The starting design is a 113-residue nanobody modelled against a flavin reductase family protein from Actinomycetes. It sits across a helix of the target and reaches a neighbouring loop and strand.

Target sequence: MPQKLDELAARFCDAMAAVCTPVAVVTAMDGERPHGTTVSAFASLSMSPPSVLVSLDRGSDLLALALESGRFGMNVLGSGQSKLAAQFARKGPDKFQDVPWRVDAGLPRIADVPHWIAADVMETLEVADHTVLFGRVMDIASETIPPLTYHGRVFGTHAAIAPMHTTAGGTHR

Starting design: DVQLQASGGGSVQAGGSLRLSCVASQNLSSNVPMGWYRQVPGSQRERVALIHGSSTFYAGSVEGRFTISRDNAKNSIYLQMNNLKPEDSAVYYCRAMKGRSYWGQGTQVTVSS

Co-folded model of the target and the binder:
């Protein structure tokens, strides 16, 4: 039985790595100290009211802070910010070392992100080894910056479909 | 709206045990985060333990010695405190985080060396 679960888990990891996902850093304050963690499991939820969801590991220190404060920041990363994604994916203290950030609405806001979202926790759901936070959007700030994606275990960005320069068949004319 | 009543404090010698209880005035879903905090005079209140669903979180200074638990049928959370040390002496407060924070009245824990 464990071997069948290990095979399925491996196939699941491979499949999910092939799914193109956005990358964000979810942030919260620990008193006056900022904390953050990299996530790909986030999405819009509703427009009525504007709301988002994010899935966090049950053992995440960020989760504890967000549950305690009832708030979290979402810093959707831009194509030039793969180093930040890696930095906030690590465990340990001082993830904000050498990271430009400021307090915005009582939350850590990372500089130069294409989308900043301040959210109040409206609901939570514990499922398996994760907790889903449902956040009511309280404020948004946006800049036109290409998105950071994770696809095939490689960081990338979005390329539009339909321009003539992307035609299949490699025409040279 | 939520009333919280903390109890179970007292005086013990170092190495002893105590169990704190906190009863809520209404049934709180396991999705409502609840926790124990403590305060020494002149200091800020600090988190000792937090429980949300099946997840528990502990301050490093108490991990392995304290255990938070929840009994939804009794609208209660508990803090089992083992191997107590003089630095654990404080007023302990329970907290529920449902839209806003609700705090119980404190219960004094005194650990003598």
């Amino acid at each position: 039985m464990p071997q069948k679960l290990d095979e399925l888990a491996a196939r699941f990891c491979d499949a999910m790595a092939a799914v193109c996902t956005p990358v964000a850093v979810v942030t919260a304050m620990d008193g006056e100290r900022p904390h953050g963690t990299t996530v790909s499991a986030f999405a819009s939820l509703s427009m009525s009211p504007p709301s988002v969801l994010v899935s966090l590991d049950r053992g995440s220190d960020l989760l504890a802070l967000a549950l305690e404060s009832g708030r979290f920041g979402m810093n959707v990363l831009g194509s030039g910010q793969s180093k930040l994604a890696a930095q906030f994916a690590r465990k340990g203290p001082d993830k904000f070392q050498d990271v430009p950030w400021r307090v915005d609405a009582g939350l850590p806001r990372i500089a130069d992100v294409p989308h900043w979202i301040a959210a109040d926790v409206m609901e939570t759901l514990e499922v398996a080894d994760h907790t889903v936070l449902f956040g009511r959007v309280m404020d948004i700030a946006s800049e036109t910056i290409p998105p950071l994606t994770y696809h095939g275990r490689v960081f990338g960005t979005h390329a539009a479909i339909a321009p003539m320069h992307t035609t299949a068949g490699g025409t040279h004319r | 709206d939520v009333q919280l009543q903390a109890s179970g404090g007292g005086s013990v010698q170092a190495g002893g045990s105590l169990r704190l209880s906190c009863v809520a005035s209404q049934n709180l879903s396991s999705n409502v985060p609840m926790g124990w905090y403590r305060q020494v005079p002149g200091s800020q209140r600090e988190r000792v333990a937090l429980i949300h669903g099946s997840s528990t979180f502990y301050a490093g200074s108490v991990e392995g010695r304290f255990t938070i638990s929840r009994d939804n049928a009794k609208n209660s959370i508990y803090l089992q405190m083992n191997n107590l040390k003089p630095e654990d002496s404080a007023v302990y407060y329970c907290r529920a985080m449902k839209g806003r924070s609700y705090w119980g009245q404190g219960t004094q824990v005194t650990v003598s060396s």

Every structure and outcome here is computed, not measured in an assay. Residues are numbered sequentially along each chain, not by an antibody scheme.

The target's E68 forms salt bridges with the binder's framework R47 and CDR3 R95, hydrogen bonds to framework Y37 and touches CDR3 M97. The binder's P33 in CDR1 and L50, H52 and F57 in CDR2 cover target L63, A64 and L67 on the same helix. Binder N31, H52, S54 and S55 supply hydrogen bonds to a polar patch formed by target R58, T124 and E126. This design is the first running best.

Problem: Is predicted binding to the target diminished in the S54->P variant?

Solution: Yes, diminished, so the starting design stays. In CDR2, S54 hydrogen bonds to target R58 and E126, also using its backbone for the latter. Proline has neither a hydroxyl nor a backbone NH, which may be why the variant has no reliable placement.

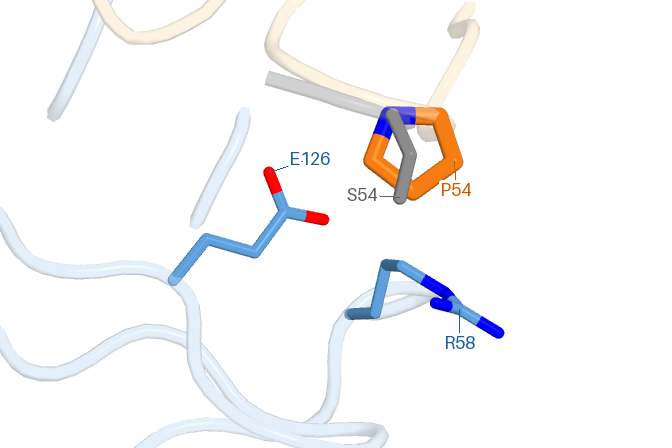
S54->P near target R58 and E126, with the old side chain gray, the new one orange and the target's residues blue. Dashes in these pictures mark polar contacts in a single prediction; the text counts only contacts that most of the models share.

Problem: Will H52->R with T56->I let the modelled binder engage the target more strongly?

Solution: Yes, far more strongly in the prediction, and both CDR2 replacements enter the running best. H52 lies against target L67 and hydrogen bonds to T124, whereas R52, in a shifted pose, touches L67 and bonds to its backbone. Binder P33 and L50 gain contact with target E68, and binder R47 with target A64, while S54 loses hydrogen bonds. Position 56 has no steady contact before or after. Arginine's long reach may suit the helix end, but neither replacement is tested alone.

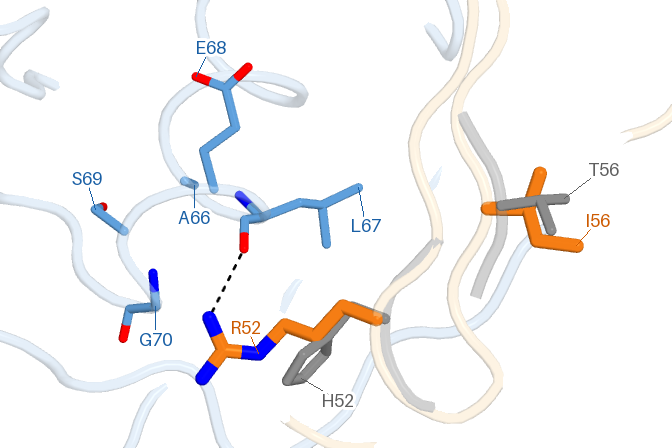
H52->R and T56->I near target A66 through G70, with the old binder laid onto the new pose.

Problem: After R95->N and M97->E, does predicted binding go down?

Solution: Yes, a long way. In the running best, both CDR3 residues meet target E68, R95 through a salt bridge and M97 through packing. The variant finds no dependable pose, plausibly because it removes a positive charge and adds a negative one beside that glutamate.

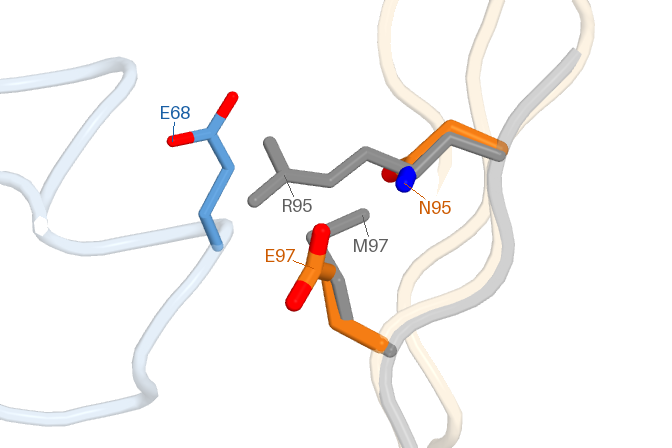
R95->N and M97->E near target E68, overlaid on the earlier pose.

Problem: What is the effect of P33->M with R52->P on predicted binding?

Solution: Negative, and the drop is large. Binder P33 rests on target E68 and binder R52 holds target L67, but the new complex is too uncertain to read. Proline cannot donate arginine's hydrogen bond and may distort CDR2, although this pair alone cannot assign blame.

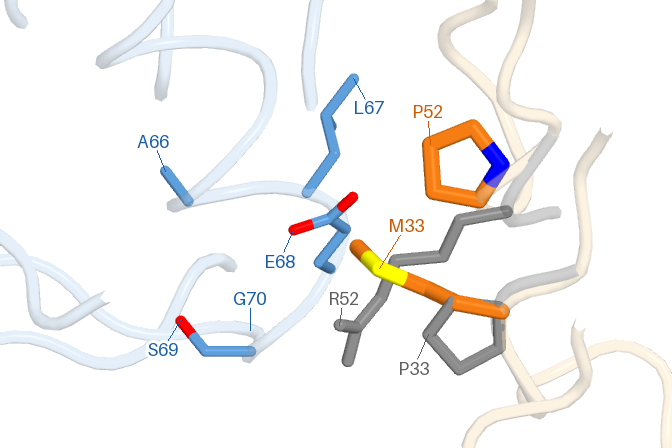
P33->M and R52->P near target A66 through G70, overlaid on the earlier pose.

Problem: Predicted gain, loss or no change from P33->M alone?

Solution: Essentially no change, and the running best stands. Methionine touches target E68 as proline does, while elsewhere the binder trades some packing for hydrogen bonds to the target's backbone. This points to R52->P as the likely trouble in the previous design.

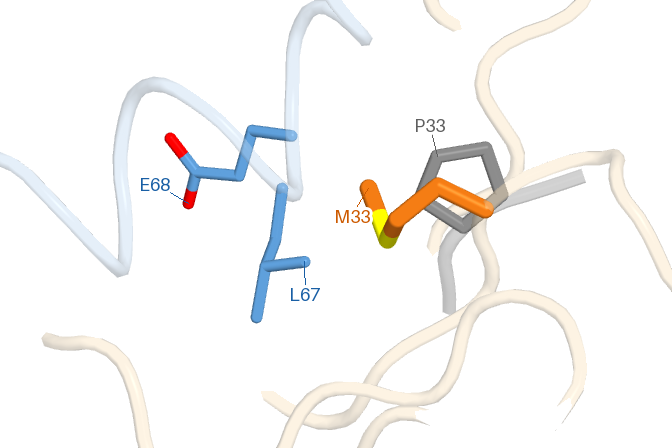
P33->M beside target L67 and E68.

Problem: Is computed binding better after S55->D and F57->V, or not?

Solution: Not. It is far worse. In the running best, S55 hydrogen bonds to target T124 and touches L67, while F57 covers target G59 and A64. No trustworthy pose emerges for the variant. A charge beside leucine or the loss of the broad aromatic ring could each be responsible.

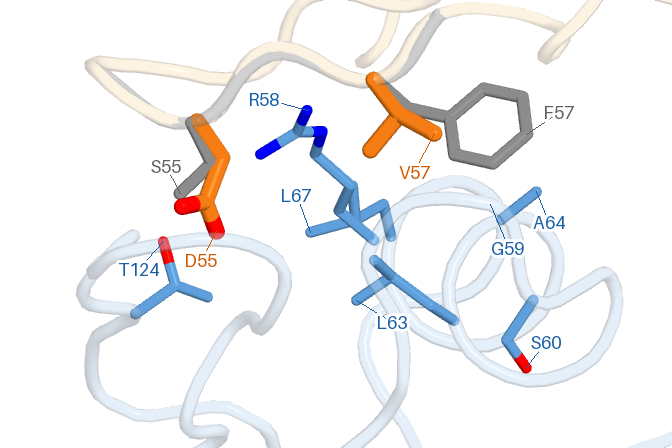
S55->D and F57->V near target G59, A64, L67 and T124, overlaid on the earlier pose.

Problem: Is predicted binding diminished in the F57->K variant?

Solution: Yes, greatly diminished. The ring that lies over target G59 and A64 gives way to a flexible, charged chain, and the binder can no longer be placed with confidence. These small target residues probably favor a flat, nonpolar partner.

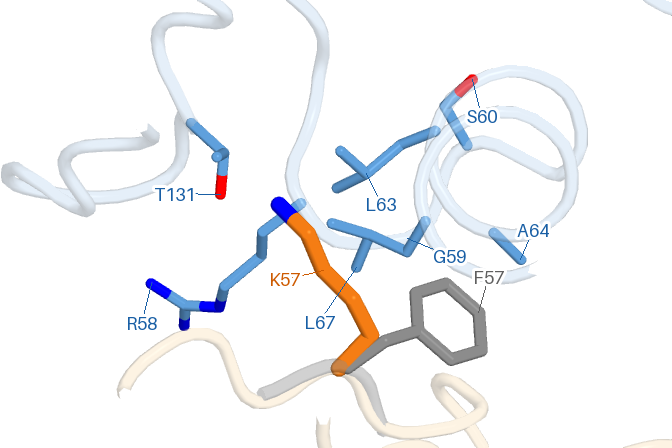
F57->K near target G59, L63 and A64, overlaid on the earlier pose.

Problem: Will R52->S with Y58->L let the modelled binder engage more strongly?

Solution: No, it is predicted to engage far less strongly, and its position is uncertain. Serine is probably too short to reach the backbone of target L67 as R52 does. Binder Y58, also in CDR2, has no steady target contact, but replacing it could still disturb the nanobody itself.

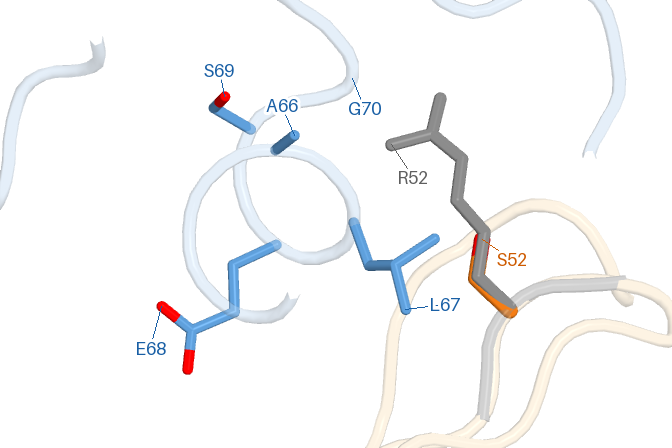
R52->S near target A66 through G70, overlaid on the earlier pose.

Problem: After P33->A, does predicted binding go down?

Solution: No, it goes up instead, and A33 joins R52 and I56 in the running best. Alanine lies against target E68 just as proline does, so the contacts do not explain the gain. Removing proline is not enough by itself, since methionine brings no benefit; a compact side chain may simply fit better.

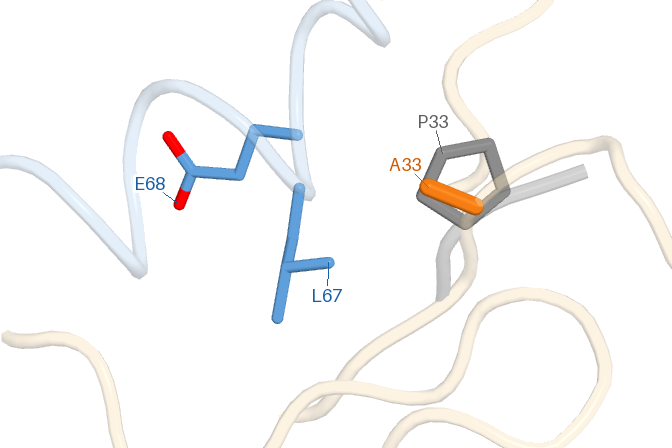
P33->A beside target L67 and E68.

Problem: What is the effect of S55->I with M97->V on predicted binding?

Solution: Negative, by a wide margin. Binder S55 hydrogen bonds to target T124 and binder M97 leans on target E68, while the variant has no convincing pose. Isoleucine lacks the hydroxyl and valine lacks methionine's reach, so either may contribute.

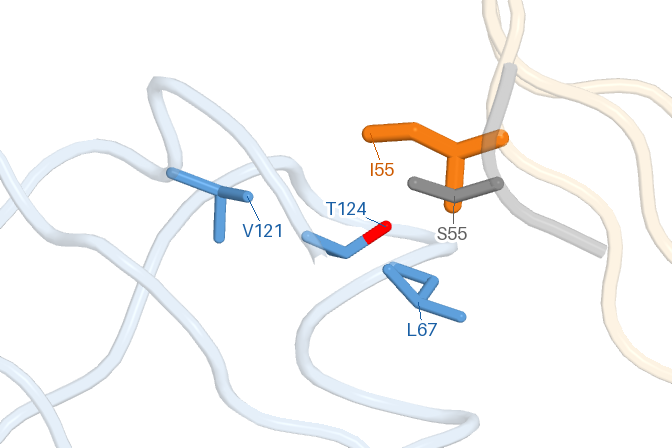
S55->I near target L67, V121 and T124.

Problem: Predicted gain, loss or no change from S55->H?

Solution: A large loss. Like serine, histidine touches and hydrogen bonds to target T124, and it even adds contact with target E123. The contacts therefore do not account for the result, though the ring may be too bulky to sit comfortably against this strand.

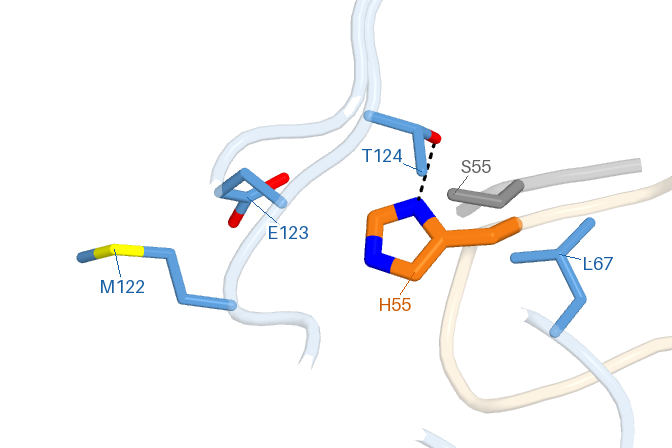
S55->H near target L67, M122, E123 and T124.

Problem: Is computed binding better after R52->I, or not?

Solution: Not. It is much worse, with no reliable pose. R52 lies along target L67 and G70 and hydrogen bonds to the L67 backbone. Isoleucine offers nonpolar surface without that reach or a side-chain donor, which suggests that hydrophobicity alone is insufficient here.

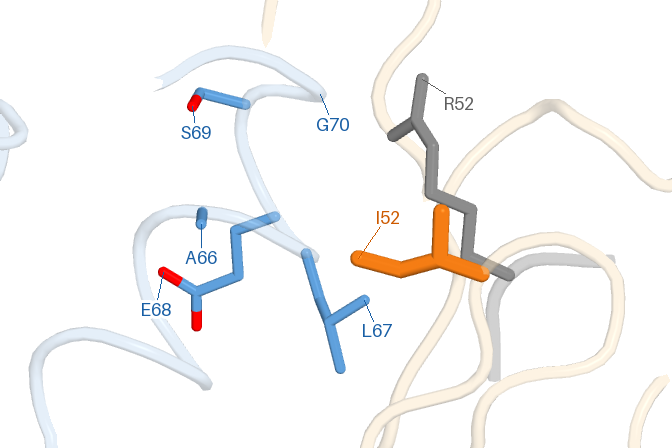
R52->I near target A66 through G70, overlaid on the earlier pose.

Problem: Is predicted binding diminished in the L50->H variant?

Solution: Yes, sharply diminished. L50 in CDR2 nestles against target A64 and E68, a helical turn apart. With histidine, the arrangement of the complex is uncertain. A rigid, polar ring probably fits poorly where leucine meets the helix face.

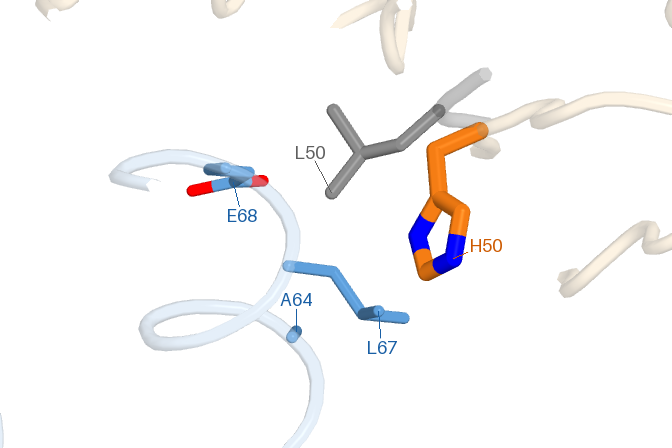
L50->H near target A64, L67 and E68.

Problem: Will R95->A let the modelled binder engage more strongly?

Solution: No, far less strongly by prediction. The salt bridge to target E68 disappears, and alanine makes no lasting contact. Binder I56 gains a backbone hydrogen bond to target E126, and binder E63 no longer sits near that like charge, yet these do not compensate. The charge pairing with E68 appears central.

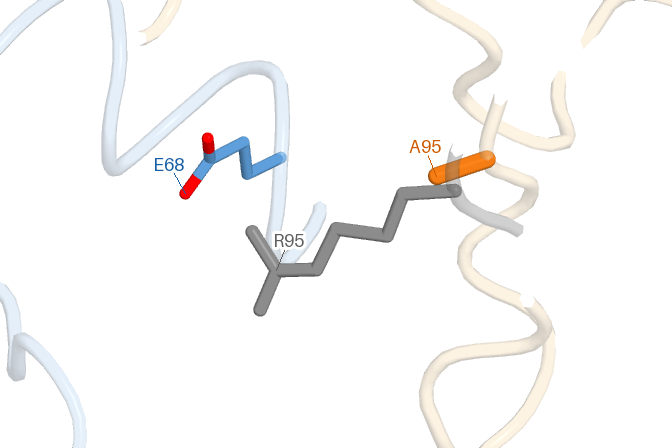
R95->A beside target E68.

Problem: After A33->G and R52->Y, does predicted binding go down?

Solution: Yes, steeply, and no credible pose remains. Glycine removes the methyl group by target E68 and may loosen CDR1. Tyrosine may be too rigid to follow arginine's path along target L67 and G70. The two effects cannot be separated.

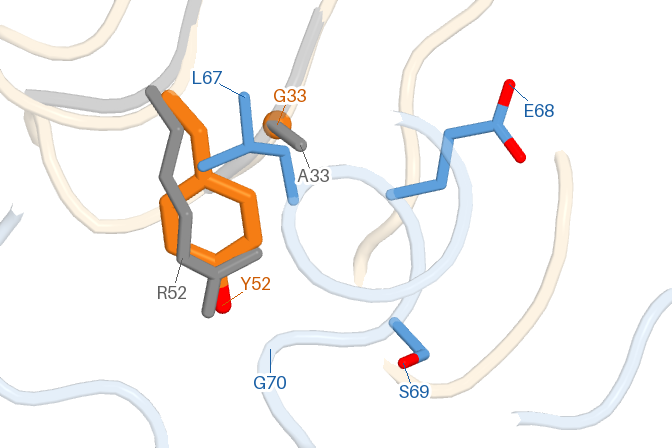
A33->G and R52->Y near target L67 through G70, overlaid on the earlier pose.

Problem: What is the effect of F57->L on predicted binding?

Solution: Negative, and strongly so. Phenylalanine spans target G59, L63 and A64; leucine keeps the last two but exchanges G59 for L67. Binder L50 and S55 also gain contact with target L67, and I56 gains a backbone hydrogen bond to target E126. Since lysine fares badly too, the ring's shape and its coverage of G59 may matter more than these added contacts.

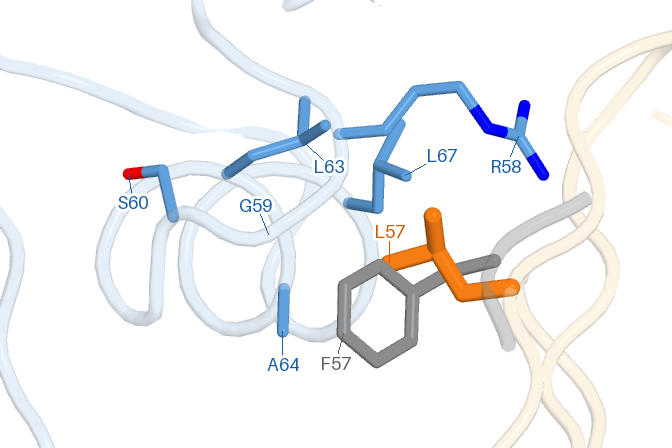
F57->L near target G59, L63, A64 and L67.

The overall best design carries P33->A, H52->R and T56->I. It is predicted to bind far better than the start, with moderate confidence in its modelled interface.

Final design: DVQLQASGGGSVQAGGSLRLSCVASQNLSSNVAMGWYRQVPGSQRERVALIRGSSIFYAGSVEGRFTISRDNAKNSIYLQMNNLKPEDSAVYYCRAMKGRSYWGQGTQVTVSS

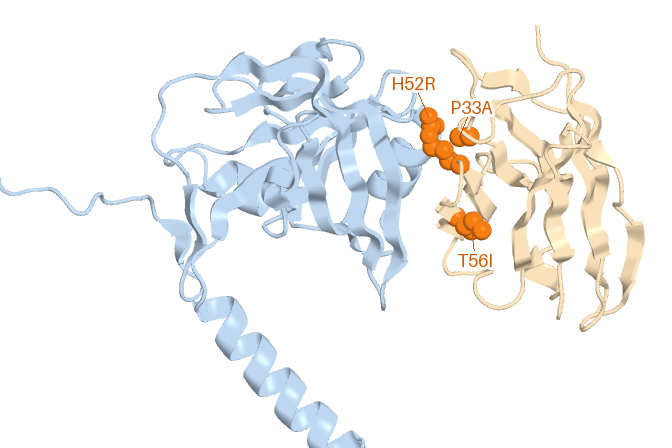
The whole final complex, with the target pale blue, the binder pale orange and the side chains that differ from the start as orange spheres.

The predictions favor a binder that surrounds target E68 with positive charges at 47 and 95, a hydrogen-bonding tyrosine at 37, and packing from A33, L50 and M97. Along the same helix, they favor leucine at binder position 50, a long hydrogen-bond donor such as arginine at 52, and phenylalanine's flat ring at 57. Binder position 55 appears to need a small polar side chain facing target T124. In the model, binder R47 and E63 also form salt bridges with target D61 and R58 respectively, though no replacement tests the framework contacts.

The predictions argue against removing the charge at binder position 95, putting histidine at 50 or 55, placing isoleucine at 52, or exchanging the ring at 57 for leucine or lysine. Proline at 54 is also unfavorable in the starting design. Extra contacts elsewhere do not appear to make up for losing the charge and shape that match this helix.